The target is a bacterial protein with a MerR-type helix-turn-helix domain, a fold commonly used to bind DNA.

Target sequence: MTIDEASKRYNIPLNILHEYERWGLCNAVKKVMGAWQYDDTDLERLSLIMTLHDIGFESFEIETYMKLLLEKENSEDQRLKILEDKRRNILDDIHLKEKQLNYLDYLRYNIKLGG

Its site combines helices and loops. The helices supply a largely nonpolar patch (Y10, L43, L46, M50), the polar S47 and T51, and the charged R9, D40, E44 and D54. The loops add N11, I12 and much of the stretch from K30 to D39, including the aromatic W36 and Y38.

We start from a 74-residue minibinder that meets this site with two helices.

Starting binder: SEYVTREELSSFFRSMRKSLKLLARAARLRSPSNYQFLKFFFEDMLEAFPEFIRGARENGGFSDEEILEIAEAQ

Predicted complex (target, then binder):
Amino acid sequence: MTIDEASKRYNIPLNILHEYERWGLCNAVKKVMGAWQYDDTDLERLSLIMTLHDIGFESFEIETYMKLLLEKENSEDQRLKILEDKRRNILDDIHLKEKQLNYLDYLRYNIKLGG
Amino acid sequence: SEYVTREELSSFFRSMRKSLKLLARAARLRSPSNYQFLKFFFEDMLEAFPEFIRGARENGGFSDEEILEIAEAQ
């Protein structure tokens, strides 16, 4: 199975698979009579990458995080910093959304008073 | 012909178990891209399962008891 085929079949961003292959984490050899391509280690790593994507990390941020995880000893503090920075950004977005909701409620209230 | 090795058989069952565990986690965490990946992969494993096991018995020489023992060890 090619990288393009795996990307379409499993809905994995093509750039993530290119980077995964570049890190020497090759796809499993095709099995006898099956389409099975990834082992349990691949599943864990790809699942983490997909989770970081769903949280809202950009591709370059995911690359940085995965390189620390896979290539650097004692990277826990550095990876924690990345996650904490994202957490802060998400909290800021939540606060912004709360302000937007308050303004929306103000506009709704004004219509009710006017009508 | 291609022989299913003990390591390939172990890896197949490890991957099945891992995919189910990760799928449950993805559902709990509401991680849609990860969930979709794991669902499609697990479906592929289920589709391949009968022929893979037949190959293990017929070409790899594994007994049903050996296959079960390997599956339980993962």

All structures and outcomes here are computed predictions, not measurements. Each trial changes the binder and is compared with the running best, initially the starting design.

## Trial 1: R14N

With R14N, binding is expected to decrease. In the binder's first helix, R14 lies against target D40 and forms a salt bridge with it. The shorter, neutral asparagine only grazes D40, and binder F12 and F41 also lose contact with target W36. The missing charge pair is a likely part of the cost.

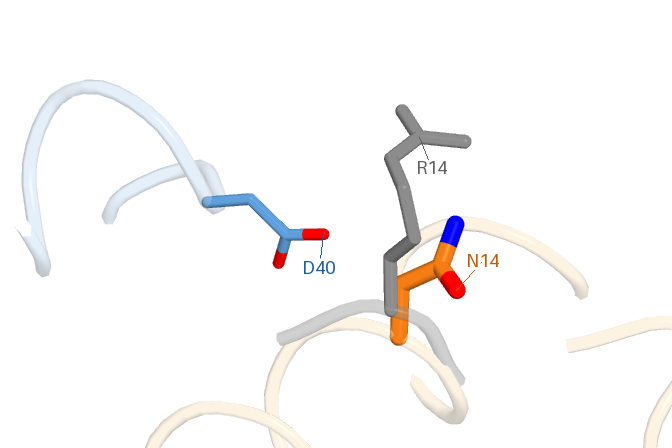
R14N beside target D40, with the old side chain gray, the new one orange and target residues blue. In every panel, a dashed line is a polar contact in that particular model; the text follows the consensus of the predictions, so the two can differ.

## Trial 2: R14Q/F37T

For R14Q/F37T, the prediction is a large loss of affinity. No reliable complex emerges, so we can reason only from the old contacts. Glutamine removes the charge facing target D40, while threonine replaces a second-helix ring that rests on target Y10, I12, L43 and L46. Either could be responsible.

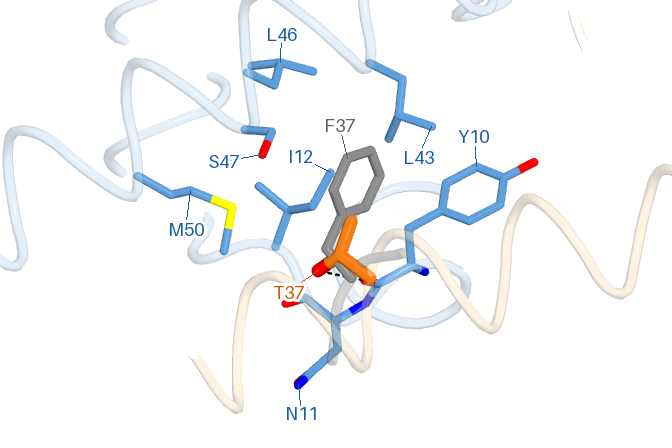
F37T with target Y10, I12, L43, L46 and nearby residues.

## Trial 3: F37K

The F37K variant probably binds far worse. Again the binder cannot be placed with confidence, this time after a single change. Lysine would bring a charge into the target's nonpolar patch and lacks phenylalanine's broad face, which suggests that F37 is an anchor.

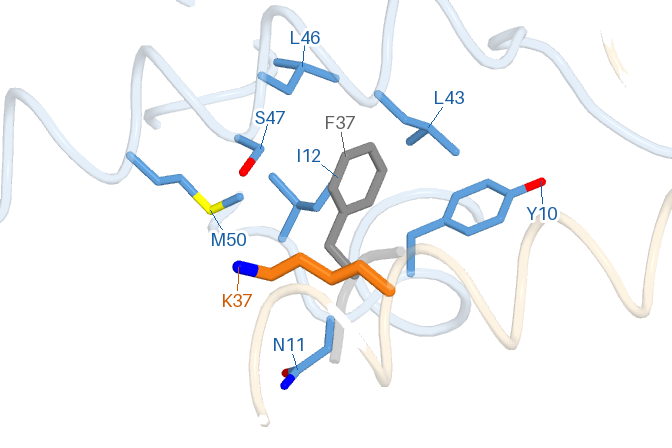
F37K with target Y10, I12, L43, L46 and their neighbours.

## Trial 4: N34K

With N34K in place, predicted binding is weaker. Early in the second helix, N34 hydrogen-bonds to target S47 and T51, touches M50, and bonds to D54 through its own backbone. Lysine keeps the packing and the T51 bond but loses the other two bonds, and binder S33 lets go of target D54. A compact amide seems to suit this network better.

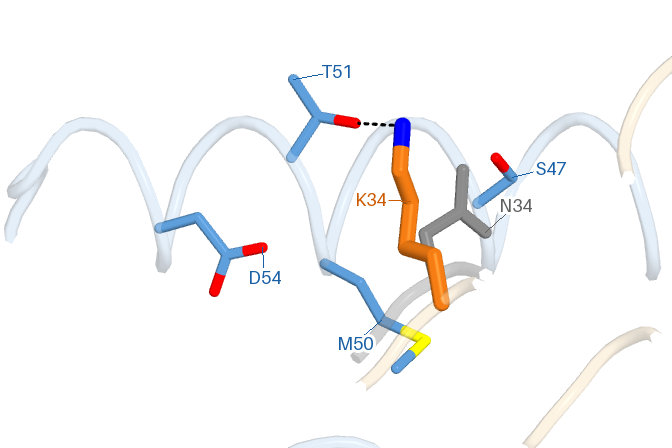
N34K among target S47, M50, T51 and D54.

## Trial 5: F41Y

F41Y seems not to matter for predicted binding. The second-helix residue F41 sits among target Y10, W36, Y38 and L43. Tyrosine retains all these contacts and adds a hydrogen bond to the Y38 backbone. That bond may only repay the cost of taking a hydroxyl out of water, and we keep phenylalanine.

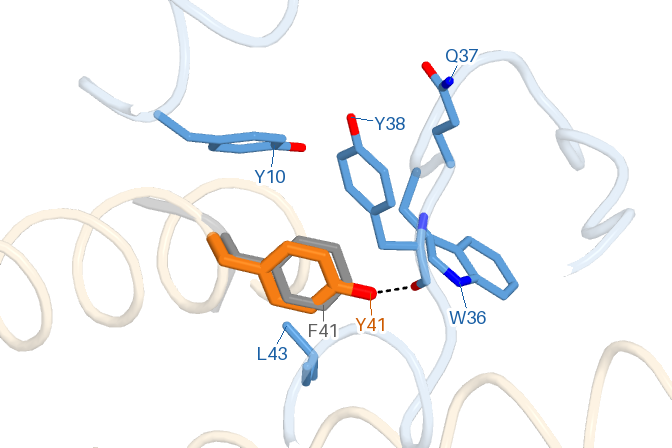
F41Y with target Y10, W36, Q37, Y38 and L43.

## Trial 6: S31T/F41R

Carrying S31T/F41R, the binder forms a much weaker modelled interaction. In the loop before the second helix, position 31 trades its hydrogen bond to target D54 for simple packing. R41 bonds to the target's Y38 backbone and touches L43, but no longer packs against Y10, W36 or Y38. Losing the ring is a plausible cause, though the two changes are not separated.

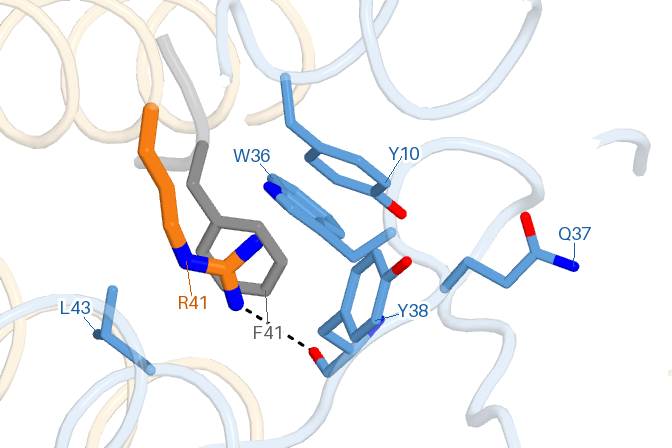
F41R with target Y10, W36, Q37, Y38 and L43.

## Trial 7: L22P

L22P is expected to reduce binding sharply. L22, in the first helix, lies against target L43, E44 and S47, and the variant yields no dependable binding arrangement. Proline lacks the backbone NH that a helix needs, so it may disturb the helix as well as the packing.

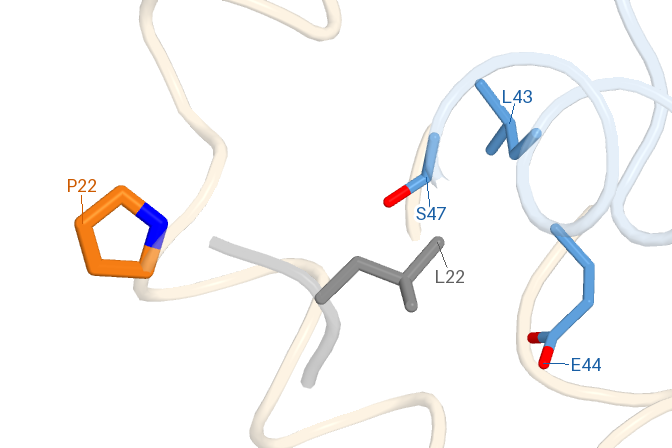
L22P laid onto the earlier design's pose, beside target L43, E44 and S47.

## Trial 8: S11W/R14Y

The predicted outcome for S11W/R14Y is a large drop in affinity. In the first helix, S11 touches target W36 and R14 pairs with target D40. With two bulky aromatics there, the binder's position becomes uncertain. Crowding and the lost charge are both possible explanations.

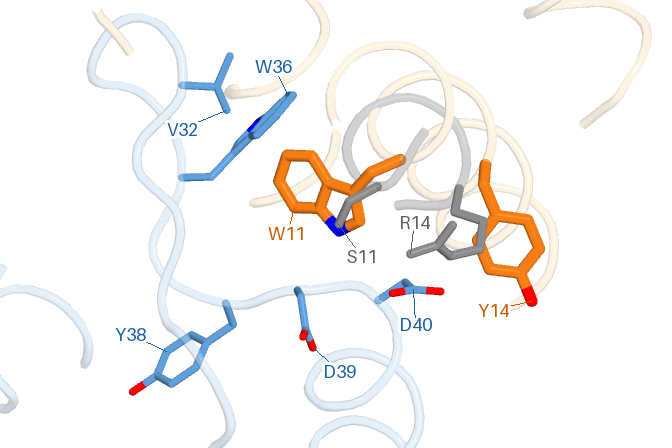
S11W/R14Y with target V32, W36, Y38, D39 and D40.

## Trial 9: S11F/L22K

The S11F/L22K variant probably binds much worse. F11 leaves target W36 for K30, V32, D39 and D40. K22 gains a salt bridge to target E44 but loses S47, while binder S15 loses its bond to the target's D40 backbone. The new contacts apparently fail to compensate for those displaced, and neither change can be blamed alone.

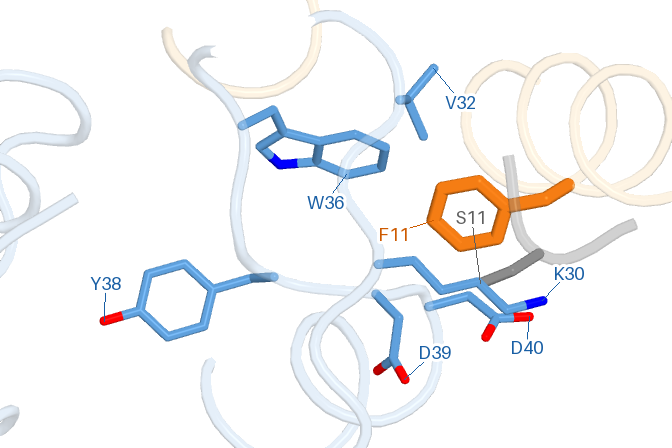
S11F with target K30, V32, W36, Y38, D39 and D40.

## Trial 10: G55A

With G55A in place, predicted binding is stronger. Neither residue at this second-helix position makes steady contact with the target. Elsewhere, binder S15 gains a hydrogen bond to the target's Y38 backbone, and binder S31 packs against target D54. Alanine favors helices more than glycine does, so it may act by steadying the binder. This variant becomes the running best.

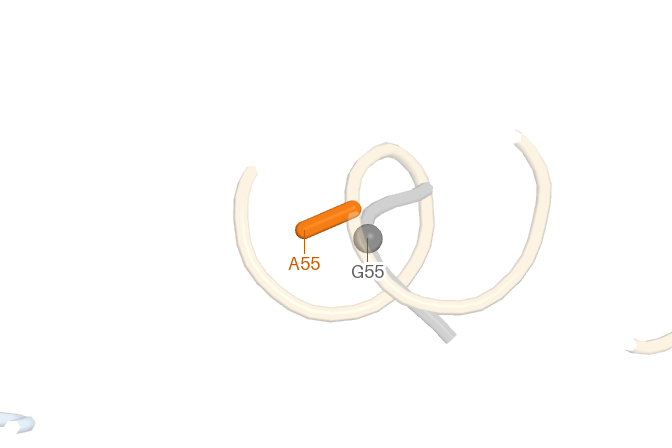
G55A, with no target residue close enough to be drawn.

## Trial 11: R14T/S33A

R14T/S33A appears to hurt predicted binding badly. Threonine cannot form R14's salt bridge with target D40. At the start of the second helix, S33 bonds to target D54 through both backbone and side chain, and alanine removes the hydroxyl. No trustworthy complex is available to apportion the loss, although trial 1 shows that replacing R14 alone can be costly.

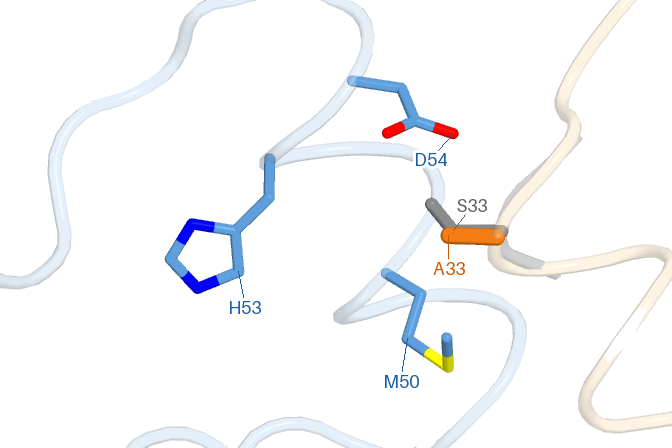
S33A near target M50, H53 and D54.

## Trial 12: L22I

Carrying L22I, the binder is predicted to hold the target far more weakly. Isoleucine still touches target L43, E44 and S47, so its own contacts do not explain the result. Both contacts gained with G55A disappear, as does that between binder S11 and target W36. Branching close to the backbone may shift how the helix sits.

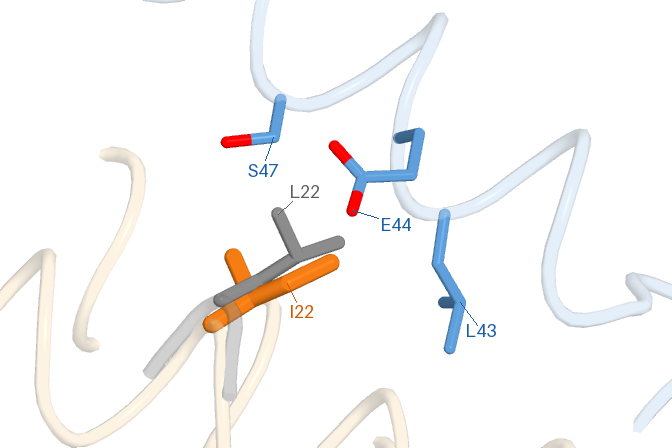
L22I against target L43, E44 and S47.

## Trial 13: L22Y

With L22Y, binding is expected to fall. Tyrosine touches and hydrogen-bonds to target E44 but gives up L43 and S47. Binder K18 also leaves target L43, and binder S15 loses its bond to the target's Y38 backbone. Taken together, the variants at position 22 suggest that leucine's particular shape matters.

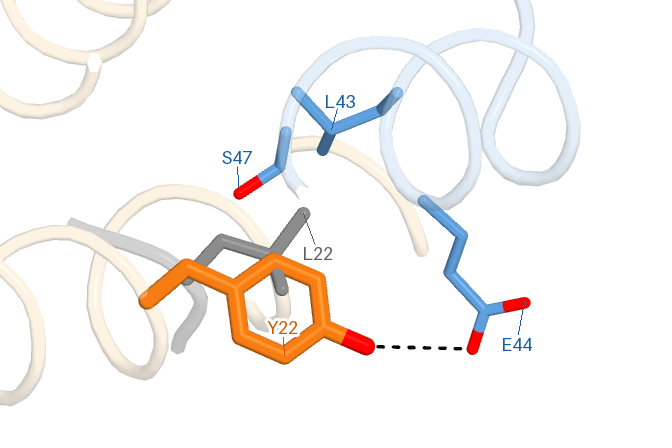
L22Y beside target L43, E44 and S47.

## Trial 14: F12A/A48V

For F12A/A48V, the prediction is essentially unchanged affinity. In the first helix, A12 still touches target W36 despite losing the ring. In the second, V48 packs against target A35, which alanine only brushes. Both changes may be harmless, or they may cancel, and neither is carried forward.

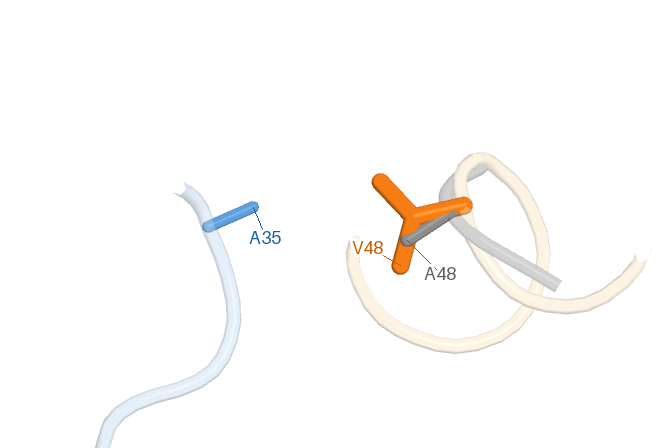
A48V beside target A35.

## Trial 15: S15W

The S15W variant probably binds far worse. From the first helix, S15 hydrogen-bonds to the target backbone at Y38 and D40. Tryptophan replaces those bonds with packing against target W36, D39 and D40, and binder F41 loses contact with target Y38. Such a close approach to the backbone seems to require a small side chain.

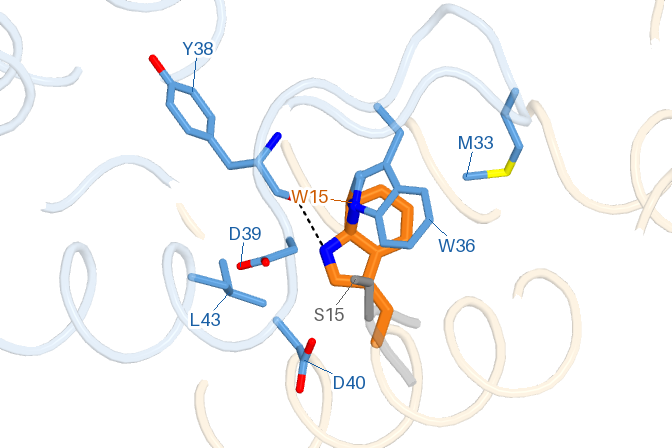
S15W with target M33, W36, Y38, D39, D40 and L43.

## Trial 16: S33W/F37M

With S33W/F37M in place, predicted binding is much weaker. Tryptophan adds bulk where serine bonds to target D54, and flexible methionine replaces the ring on the target's nonpolar patch. The modelled complex is too uncertain to interpret, so we cannot say whether methionine alone would be tolerated.

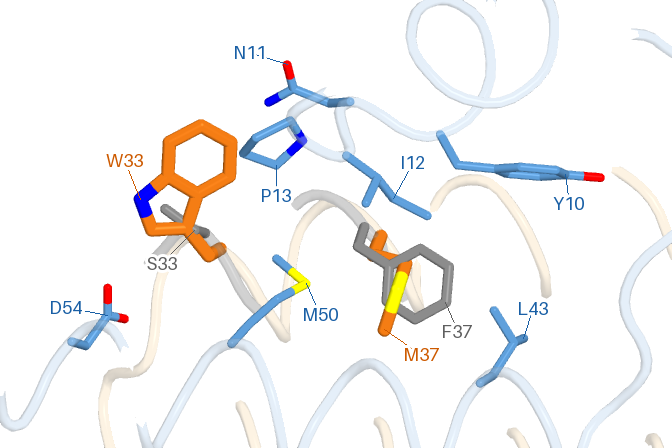
S33W/F37M with target Y10, I12, L43, M50, D54 and nearby residues.

## Trial 17: S15D/D44E

S15D/D44E looks very damaging to predicted binding, and no convincing complex results. Aspartate at 15 would put a negative charge near target D39 and D40, without serine's ability to donate a hydrogen bond. Binder D44, in the second helix, forms a salt bridge with target R9 and bonds to Y10, a geometry that the longer glutamate might upset. Either change could contribute.

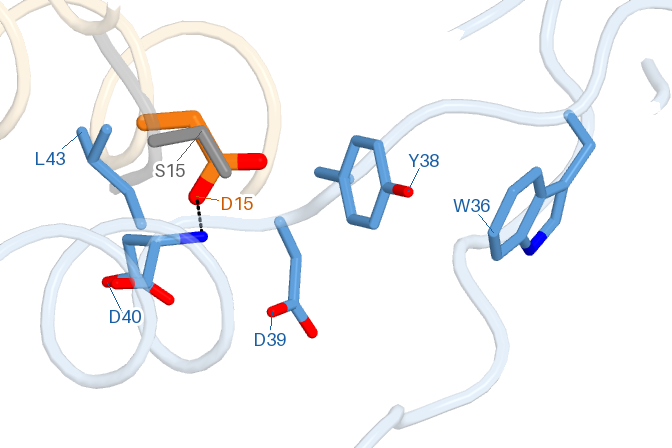
S15D with target W36, Y38, D39, D40 and L43.

## Trial 18: V4I/S33G

Carrying V4I/S33G, the binder forms a stronger modelled interaction. Near the N-terminus, I4 just reaches target V32, where valine has no steady contact. G33 keeps the backbone bond to target D54 but loses the side-chain bond, and binder S31 stops packing against D54. These contacts do not readily explain the gain, and neither change can take sole credit. Both join G55A in the running best.

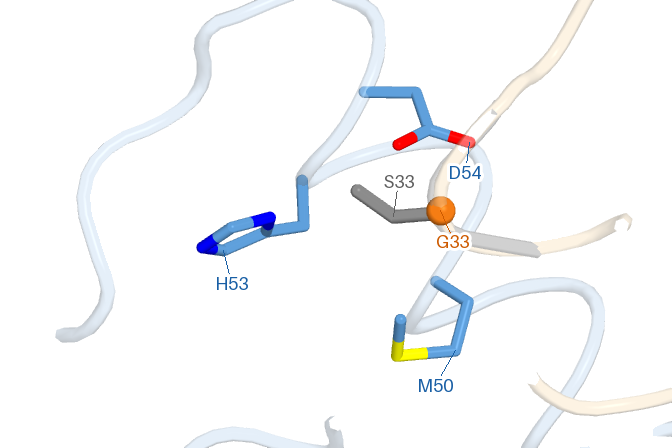
S33G near target M50, H53 and D54.

## Trial 19: A48K

With A48K, binding is expected to decrease. Lysine packs against target A35, which alanine hardly reaches, so the contacts offer no clear explanation. Its charge may be poorly suited to the nonpolar V32, M33 and A35 of this target loop. We keep alanine.

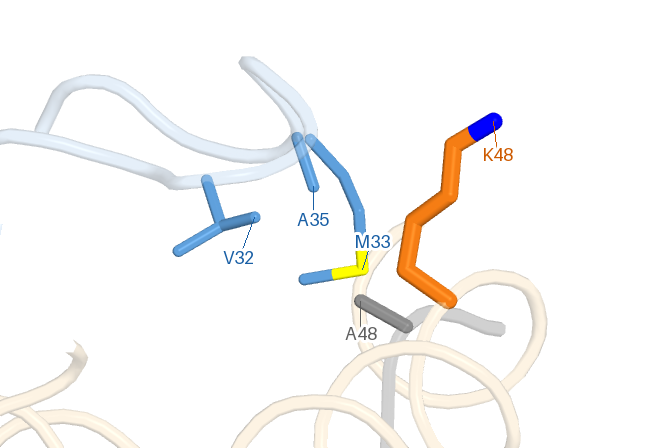
A48K with target V32, M33 and A35.

## What this target asks of a binder

The best design overall is V4I/S33G/G55A, from trial 18. It is predicted to bind better than the starting design, with a confidently modelled interface.

Final binder: SEYITREELSSFFRSMRKSLKLLARAARLRSPGNYQFLKFFFEDMLEAFPEFIRAARENGGFSDEEILEIAEAQ

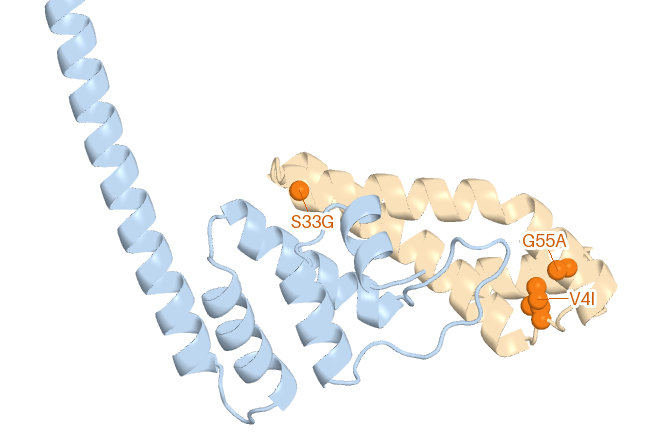
The final complex, with the target pale blue, the binder pale orange and side chains that differ from the start shown as orange spheres.

The predictions favor a nonpolar centre with closely fitted side chains. Binder F37 covers target Y10, I12, L43, L46 and M50. Position 41 takes phenylalanine or tyrosine against target Y10, Y38 and L43, and position 22 prefers leucine to every alternative tried.

Around this centre, they favor precise polar partners: binder R14 for target D40, a small S15 for the target backbone at Y38 and D40, and N34 for target S47 and T51. Binder K18 and D44 also form salt bridges, with target E44 and R9 respectively, though neither is tested alone. Target D54 is held by binder S31 and the backbone at 33 and 34, and the hydroxyl at 33 is dispensable, at least alongside V4I. Away from the interface, alanine is preferred to glycine at 55.

The predictions argue against lysine at 34, 37 or 48, bulk at 15, and giving up the charge at 14. Large aromatics at 11 also fare poorly, though only tried with other changes. A new contact is no guarantee of better predicted binding, especially when it displaces existing ones.